# Single swaps in a nanobody against a HalOD1 domain

The target is a HalOD1 output domain-containing protein from Salinigranum.

Target sequence: MADSDRHAVDGEPRQYSRDTTSPCSHAIVSAVATHLDCSPLDLEPLYLRVDPDALDALVDRQTGDTRTLSVSFGFAGCTVDADRHRIHVARDADTTLPDH

Starting nanobody, numbered sequentially along the chain: DVQLVESGGGLVQPGGSLRLSCAASGRTFSRYGMGWFRQAPGKEREFVVAINPNGRTYDAVSLEGRFTISRDNAKNTVYLQINSLRPEDTAVYYCASAGGGVIRVVNGPEGYDYWGQGTLVTVSS

Predicted complex (target, then binder):
């Protein structure tokens, strides 16, 4: 009998460094798709959770400020944390994936 | 109806260590940023450390890594480990929980909507 409870691997947070040539919103979608091992086209639209243009303007334009901005929100069954330099993605352990 | 209750403060000698706890009720803290701040008499409330929902931490550079935040999601509790205590660490330490907003300031009080009553740490020889 194979062990069917190997879900712990999917719950580990991962850190993704940001590409400076792409907006924070694009990097988030890419990181989450990579984390879930799916196409970005399989994800719900990001704008249902956050305004992508406002997100990009606030996170990507932070320079010379002593304040540290972070974004934190749920997206595609994951908890996403992002700042200017990095994106952290963790799958919600209690979240049941919706049927297709 | 969110409540944060700090504990573990007290009198310690320089060079000692102390672990503060923040027990939380009224929300699932794994979904929100949590932070520790401190306020010495006559000073502004100062950022110490924070942890965001998926475990990334931030710390005040001036504190030289002597302060470590951790979270026990099963107990809905946040901890602050303080090492190599110095007299200037004497302050009231506050636990704080971020609001539900997407974007927040991590290292400033304006990024946090809920606050505990504080626990006093006194460092003296």
């Amino acid at each position: 009998m194979a062990d069917s409870d190997r879900h712990a691997v999917d719950g580990e947070p991962r850190q993704y460094s940001r590409d400076t040539t792409s907006p924070c919103s694009h990097a988030i979608v890419s990181a989450v798709a990579t984390h879930l091992d799916c196409s970005p086209l399989d994800l719900e639209p990001l704008y249902l959770r956050v305004d992508p243009d406002a997100l990009d303007a606030l996170v990507d334009r932070q320079t010379g400020d002593t304040r540290t901005l972070s974004v934190s929100f749920g997206f595609a069954g994951c908890t996403v944390d992002a700042d200017r330099h990095r994106i952290h993605v963790a799958r919600d352990a209690d979240t049941t994936l919706p049927d297709h | 109806d969110v409540q944060l209750v700090e504990s573990g403060g007290g009198l310690v000698q320089p060079g000692g260590s102390l672990r503060l706890s923040c027990a939380a009720s009224g929300r699932t803290f794994s979904r929100y940023g949590m932070g520790w701040f401190r306020q010495a008499p006559g000073k502004e409330r100062e950022f110490v450390v924070a942890i965001n929902p998926n475990g990334r931490t931030y710390d005040a550079v001036s504190l030289e890594g002597r302060f470590t935040i951790s979270r026990d999601n099963a107990k809905n509790t946040v901890y602050l480990q303080i090492n190599s205590l110095r007299p200037e660490d004497t302050a009231v330490y506050y636990c704080a929980s971020a609001g539900g907003g997407v974007i927040r300031v991590v290292n400033g009080p304006e990024g946090y909507d809920y606050w505990g009553q504080g626990t006093l740490v006194t460092v003296s020889s």

All structures and outcomes described here come from computational predictions of the binding interface, not from measurements.

## Trial 1: N107H

N107, in the binder's CDR3, lies against target loop residues R67 and T68 and hydrogen-bonds to T68 and the backbone of T66 and T68. Histidine here is predicted to be very harmful compared with the starting design. The variant cannot be placed reliably on the target. An imidazole ring can form hydrogen bonds, but probably not in the geometry that the smaller amide offers this loop.

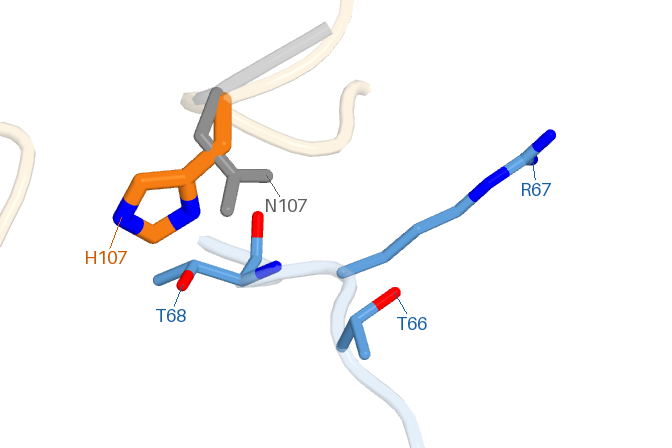
N107H beside target T66, R67 and T68, with the old side chain gray, the new one orange and target residues blue, as in every close-up. Only one of the repeated predictions is pictured each time, with dashes for its possible hydrogen bonds; the text follows the consensus of the predictions, so the two can differ.

## Trial 2: N54H

In CDR2, N54 rests on target strand residues D81 and H88, hydrogen-bonding to D81 and the backbone of H88. With histidine, predicted affinity decreases. The binding arrangement becomes uncertain, perhaps because a rigid, polar ring fits poorly between these neighbors.

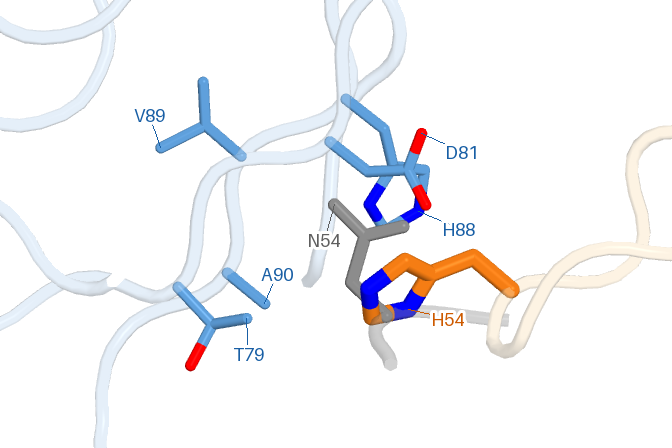
N54H with target T79, D81, H88, V89 and A90.

## Trial 3: N107S

This swap puts serine in place of the CDR3 amide that bonds to the target's T66–T68 loop. Predicted affinity falls sharply, and no dependable complex emerges. Serine is polar too, but its short side chain probably cannot span the same backbone groups.

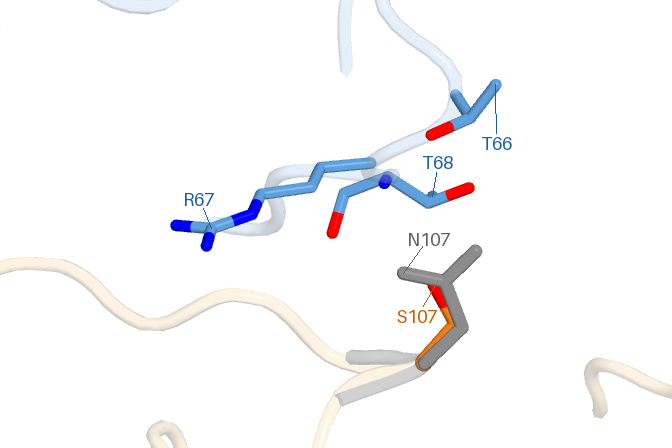
N107S near target T66, R67 and T68.

## Trial 4: P53E

The binder's P53, in CDR2, sits against target strand residue S72. Glutamate is predicted to be deleterious, and the nanobody's position is left in doubt. The swap removes a ring that restrains the loop and brings a negative charge near the target's D81; either could contribute.

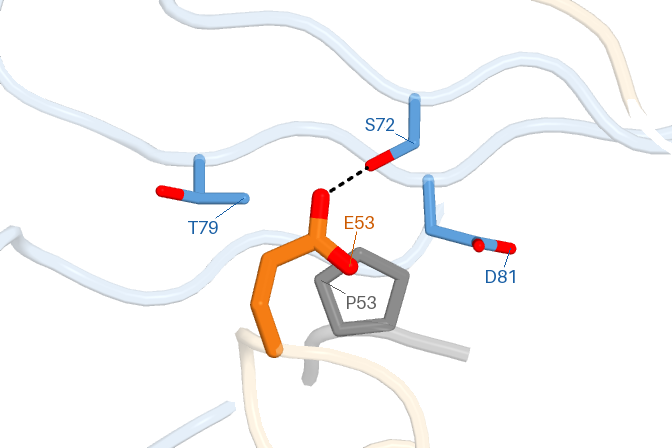
P53E with target S72, T79 and D81.

## Trial 5: N107K

Lysine now replaces the binder's N107, which touches target R67 and bonds to the backbone on either side of it. The swap is predicted to be harmful, though less so than histidine or serine. Again the docking is unreliable. Lysine cannot accept a hydrogen bond, and all three results suggest that the loop needs the reach and paired donor and acceptor of asparagine.

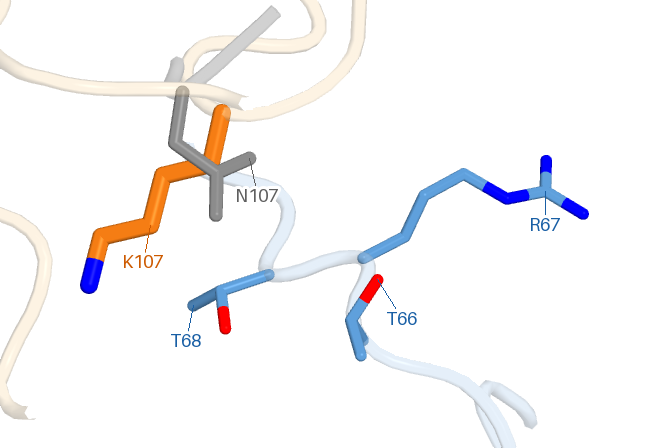
N107K beside target T66, R67 and T68.

## Trial 6: N52S

N52, in CDR2, touches the target's D81 without forming a hydrogen bond to it. With serine, predicted affinity increases, and this variant becomes the best design so far. S52 keeps the contact and adds a hydrogen bond to D81. The shorter side chain seems to place its hydroxyl at a good distance from the carboxylate. Later trials carry N52S.

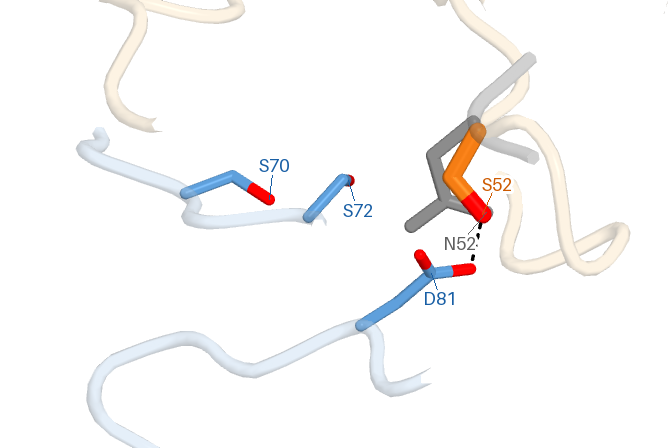
N52S with target S70, S72 and D81.

## Trial 7: P53I

In the N52S design, the binder's P53 contacts both S72 and D81 of the target. Isoleucine is predicted to be harmful, and the model settles on no trustworthy placement. Because isoleucine is uncharged, repulsion cannot be the whole explanation for what happens at this position.

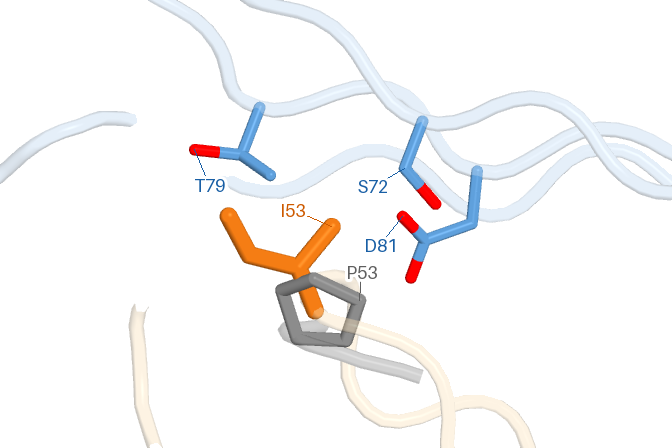
P53I near target S72, T79 and D81.

## Trial 8: P53S

Serine takes the place of the same CDR2 proline, next to target S72 and D81. The predicted loss of affinity is large, with no well-defined binding mode. Charged, hydrophobic and small polar replacements all fare worse, which suggests that proline's backbone restraint shapes CDR2 for this surface.

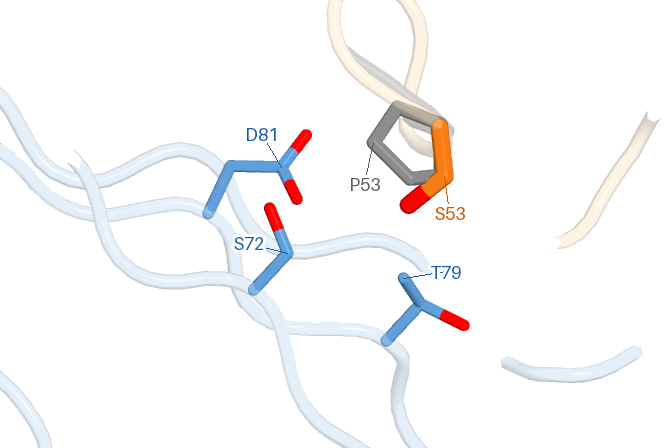
P53S with target S72, T79 and D81.

## Trial 9: I103S

I103, in CDR3, nestles against the target's helical L58 and strand residue V71. Serine is predicted to be strongly deleterious. The complex is no longer modelled with confidence, probably because a small hydroxyl side chain cannot cover this hydrophobic patch.

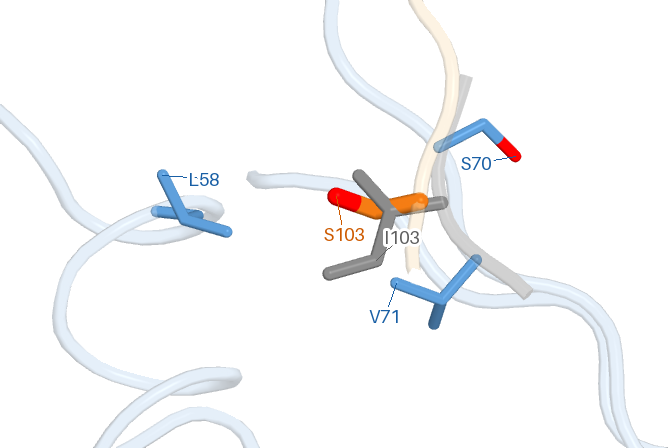
I103S with target L58, S70 and V71.

## Trial 10: R104T

The binder's R104, also in CDR3, pairs with target S70 through a backbone-to-backbone hydrogen bond. Predicted affinity decreases with threonine. T104 keeps that bond, but CDR2 changes: N54 gains a hydrogen bond to target H88 and loses one to the T79 backbone, while Y58 no longer presses against target D83. The contacts at position 104 itself do not explain the decline.

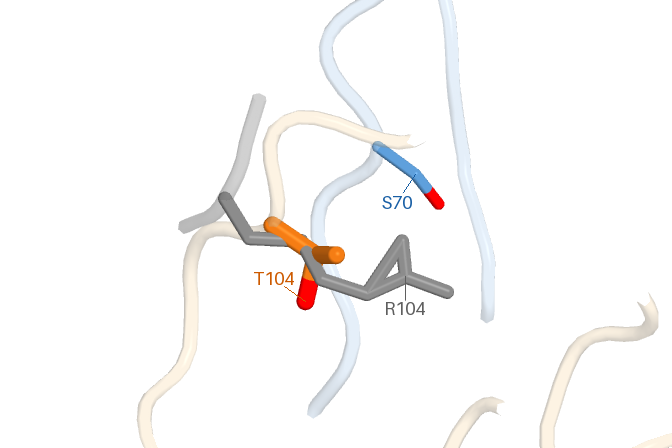
R104T beside target S70.

## Trial 11: V102P

V102, in CDR3, touches target V50, V71 and F73, and its backbone hydrogen-bonds to that of S72. Proline is predicted to be very harmful, leaving the binding mode unresolved. It lacks a backbone NH and bends poorly into a strand, so it probably disrupts the pairing of CDR3 with the target.

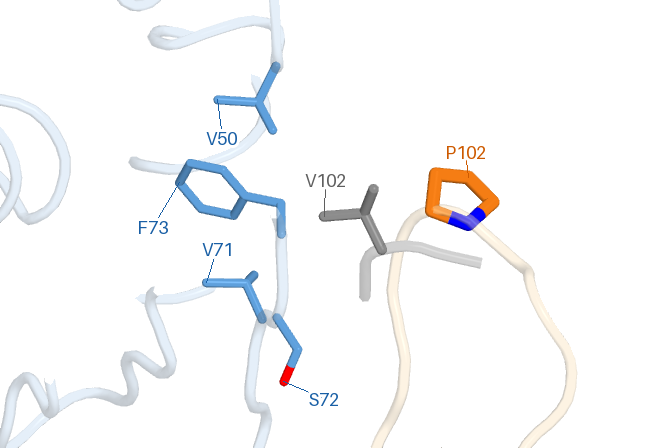
V102P with target V50, V71, S72 and F73.

## Trial 12: Y58H

The CDR2 residue Y58 lies against target T68 and D83 and hydrogen-bonds to D83. With histidine, predicted affinity drops. The nanobody shifts, and H58 touches target D81 instead. The binder's R56 gains a salt bridge to D81, but S52 loses its hold there. Histidine is probably too short to reproduce tyrosine's bond to D83.

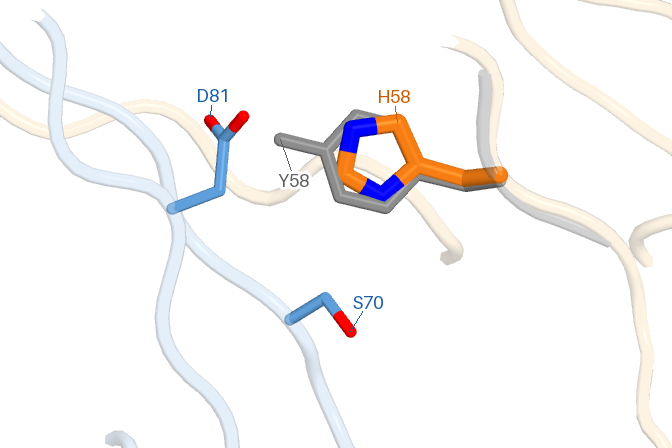
Y58H with target S70 and D81.

## Trial 13: R31L

R31, in CDR1, only grazes the target's T79 and D92. Leucine is predicted to be deleterious. L31 makes no consistent contact, and CDR2 rearranges: N54 loses contacts with target D81, R56 forms a salt bridge to it, and Y58 trades its hydrogen bond from D83 to D81. These indirect changes may account for the result, though their cause is unclear.

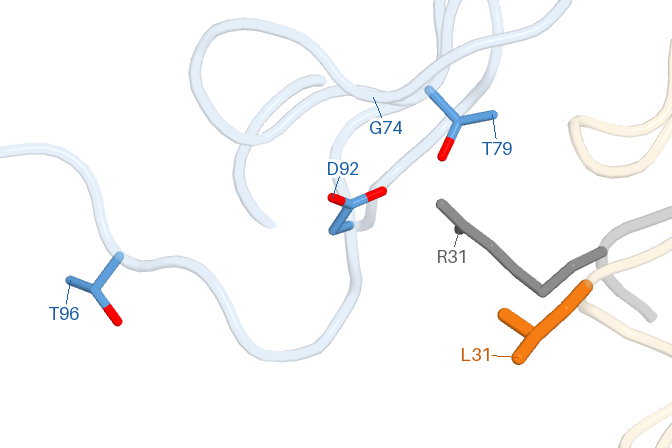
R31L with target G74, T79, D92 and T96.

## Trial 14: N54L

The binder's N54 now touches target P13, T79 and D81, with hydrogen bonds to the backbone of T79 and H88 and from its own backbone to D81. Leucine is predicted to be highly beneficial, and N52S/N54L becomes the best design so far.

L54 keeps the backbone bond and spreads across target P13, T79, V80, D81, H88, V89 and A90. Filling this partly hydrophobic hollow apparently outweighs the lost amide bonds, and leucine seems to suit it as the polar histidine ring does not. CDR1 also engages the target's N-terminal segment, with R27 forming a salt bridge to D3 and R31 contacting R6. The trials that follow carry both swaps.

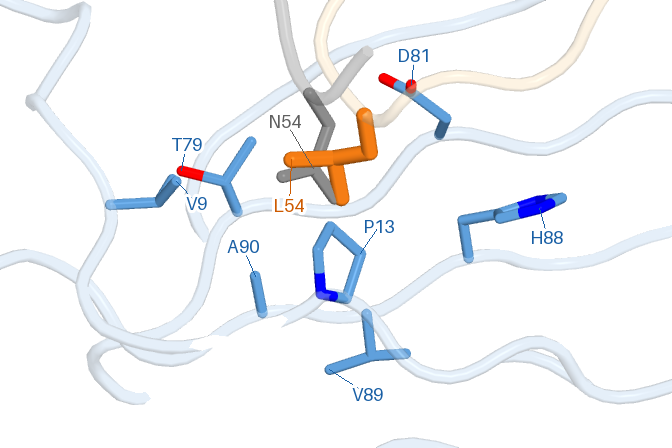
N54L with target V9, P13, T79, D81, H88, V89 and A90.

## Trial 15: R104Y

Tyrosine replaces the CDR3 arginine whose backbone pairs with target S70. The swap is predicted to be neutral and is not kept. Y104 preserves the pairing and leans on S70, while the binder's N107 loses a hydrogen bond to target T68. Positive charge seems unnecessary here, although the threonine result shows that not every side chain serves.

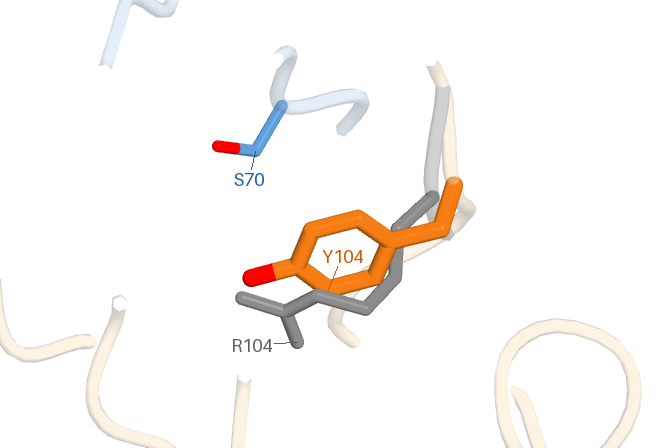
R104Y beside target S70.

## Trial 16: R31S

In the best design so far, the binder's R31 lies along target R6, H7 and A8, and its backbone hydrogen-bonds to R6. Serine leaves predicted affinity about the same, so arginine stays. S31 retains only the backbone bond, suggesting that the long side chain's contacts add little.

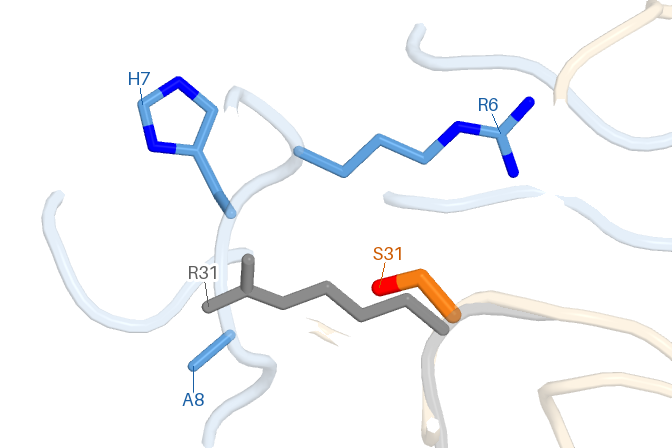
R31S with target R6, H7 and A8.

## Trial 17: Y58F

Phenylalanine removes just the hydroxyl from the binder's Y58, which touches target T68 and bonds to D83. Predicted affinity decreases steeply. F58 still meets T68 but leaves D83, and the nanobody shifts. Despite new contacts elsewhere, its R27 and R31 lose their links to target D3 and R6. Together with Y58H, this points to the bond between the hydroxyl and D83 as an anchor for the whole orientation.

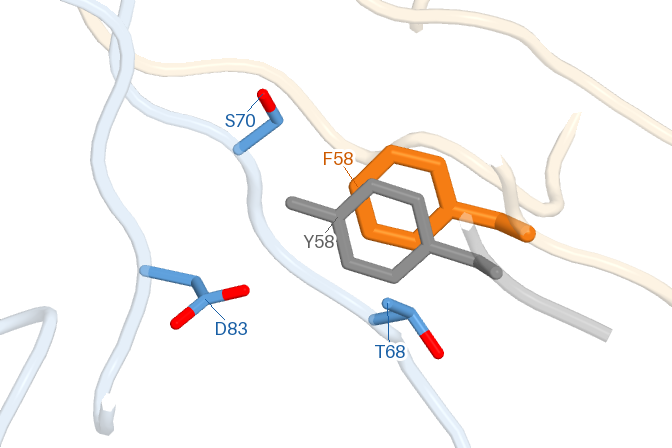
Y58F with target T68, S70 and D83.

## Trial 18: Y32F

Y32, in CDR1, hydrogen-bonds to target D3 and rests against D3 and R6. Phenylalanine is predicted to be harmless, but brings no gain and is not adopted. F32 has no lasting target contact, and the binder also loses R27's salt bridge to D3 and R31's backbone bond to R6. These N-terminal contacts therefore seem to contribute little, so the benefit of N54L probably lies mostly around the leucine itself.

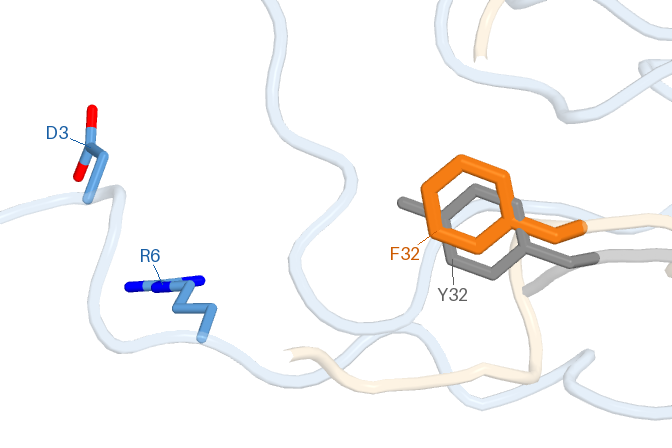
Y32F beside target D3 and R6.

## Trial 19: R31T

Threonine replaces the binder's R31 alongside target R6, H7 and A8. Predicted affinity is essentially unchanged, and the swap is not kept. T31 touches R6 and keeps the backbone bond, while the binder's R56 is no longer close to the like-charged target R86. Position 31 appears to accept small polar residues; leucine was tried only before N54L, so that result is not directly comparable.

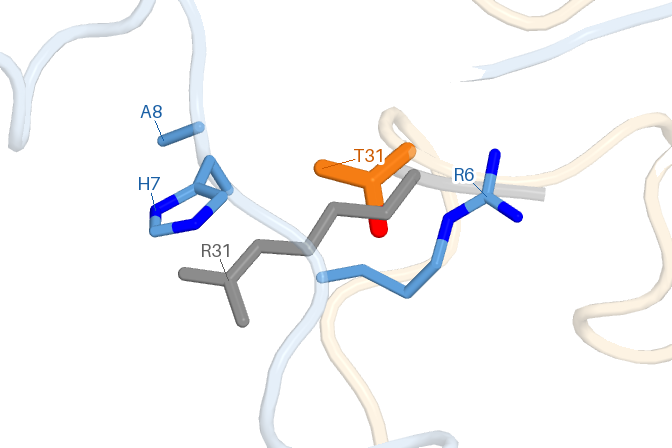
R31T with target R6, H7 and A8.

## The resulting design

The best design overall is N52S/N54L, with a confidently modelled interface and much higher predicted affinity than the starting nanobody.

Final sequence: DVQLVESGGGLVQPGGSLRLSCAASGRTFSRYGMGWFRQAPGKEREFVVAISPLGRTYDAVSLEGRFTISRDNAKNTVYLQINSLRPEDTAVYYCASAGGGVIRVVNGPEGYDYWGQGTLVTVSS

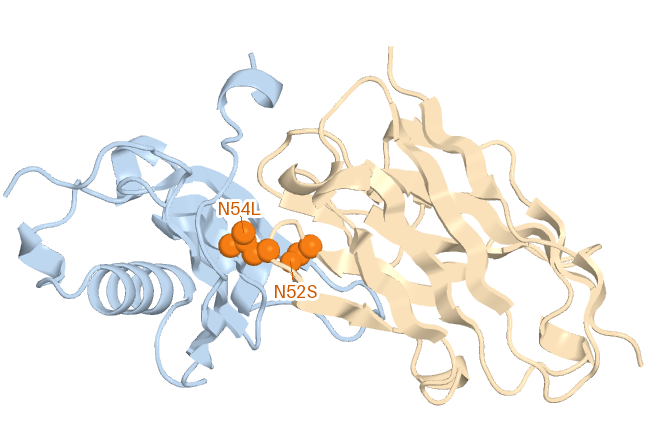
The final complex, with the target pale blue, the binder pale orange and the side chains changed by N52S/N54L as orange spheres.

## What this target wants from a binder

The predictions favor a CDR3 that runs along the target's T68–S72 segment, pairing backbones through binder positions 102, 104 and 106. They favor valine over proline at 102, a hydrophobic side chain at 103 against target V71, and asparagine at 107 for the T66–T68 loop. Position 104 accepts arginine or tyrosine better than threonine.

In CDR2, they favor a small hydroxyl at 52 for target D81, proline at 53, leucine at 54 in the hollow between target P13, T79 and H88, and tyrosine at 58 to reach D83. CDR1 is more forgiving in the improved design, tolerating serine or threonine at 31 and phenylalanine at 32.

The changes predicted to be worth avoiding are replacing the binder's P53 or N107, putting histidine at 54, removing the hydroxyl at 58, interrupting the CDR3 strand with proline, and making 103 small and polar.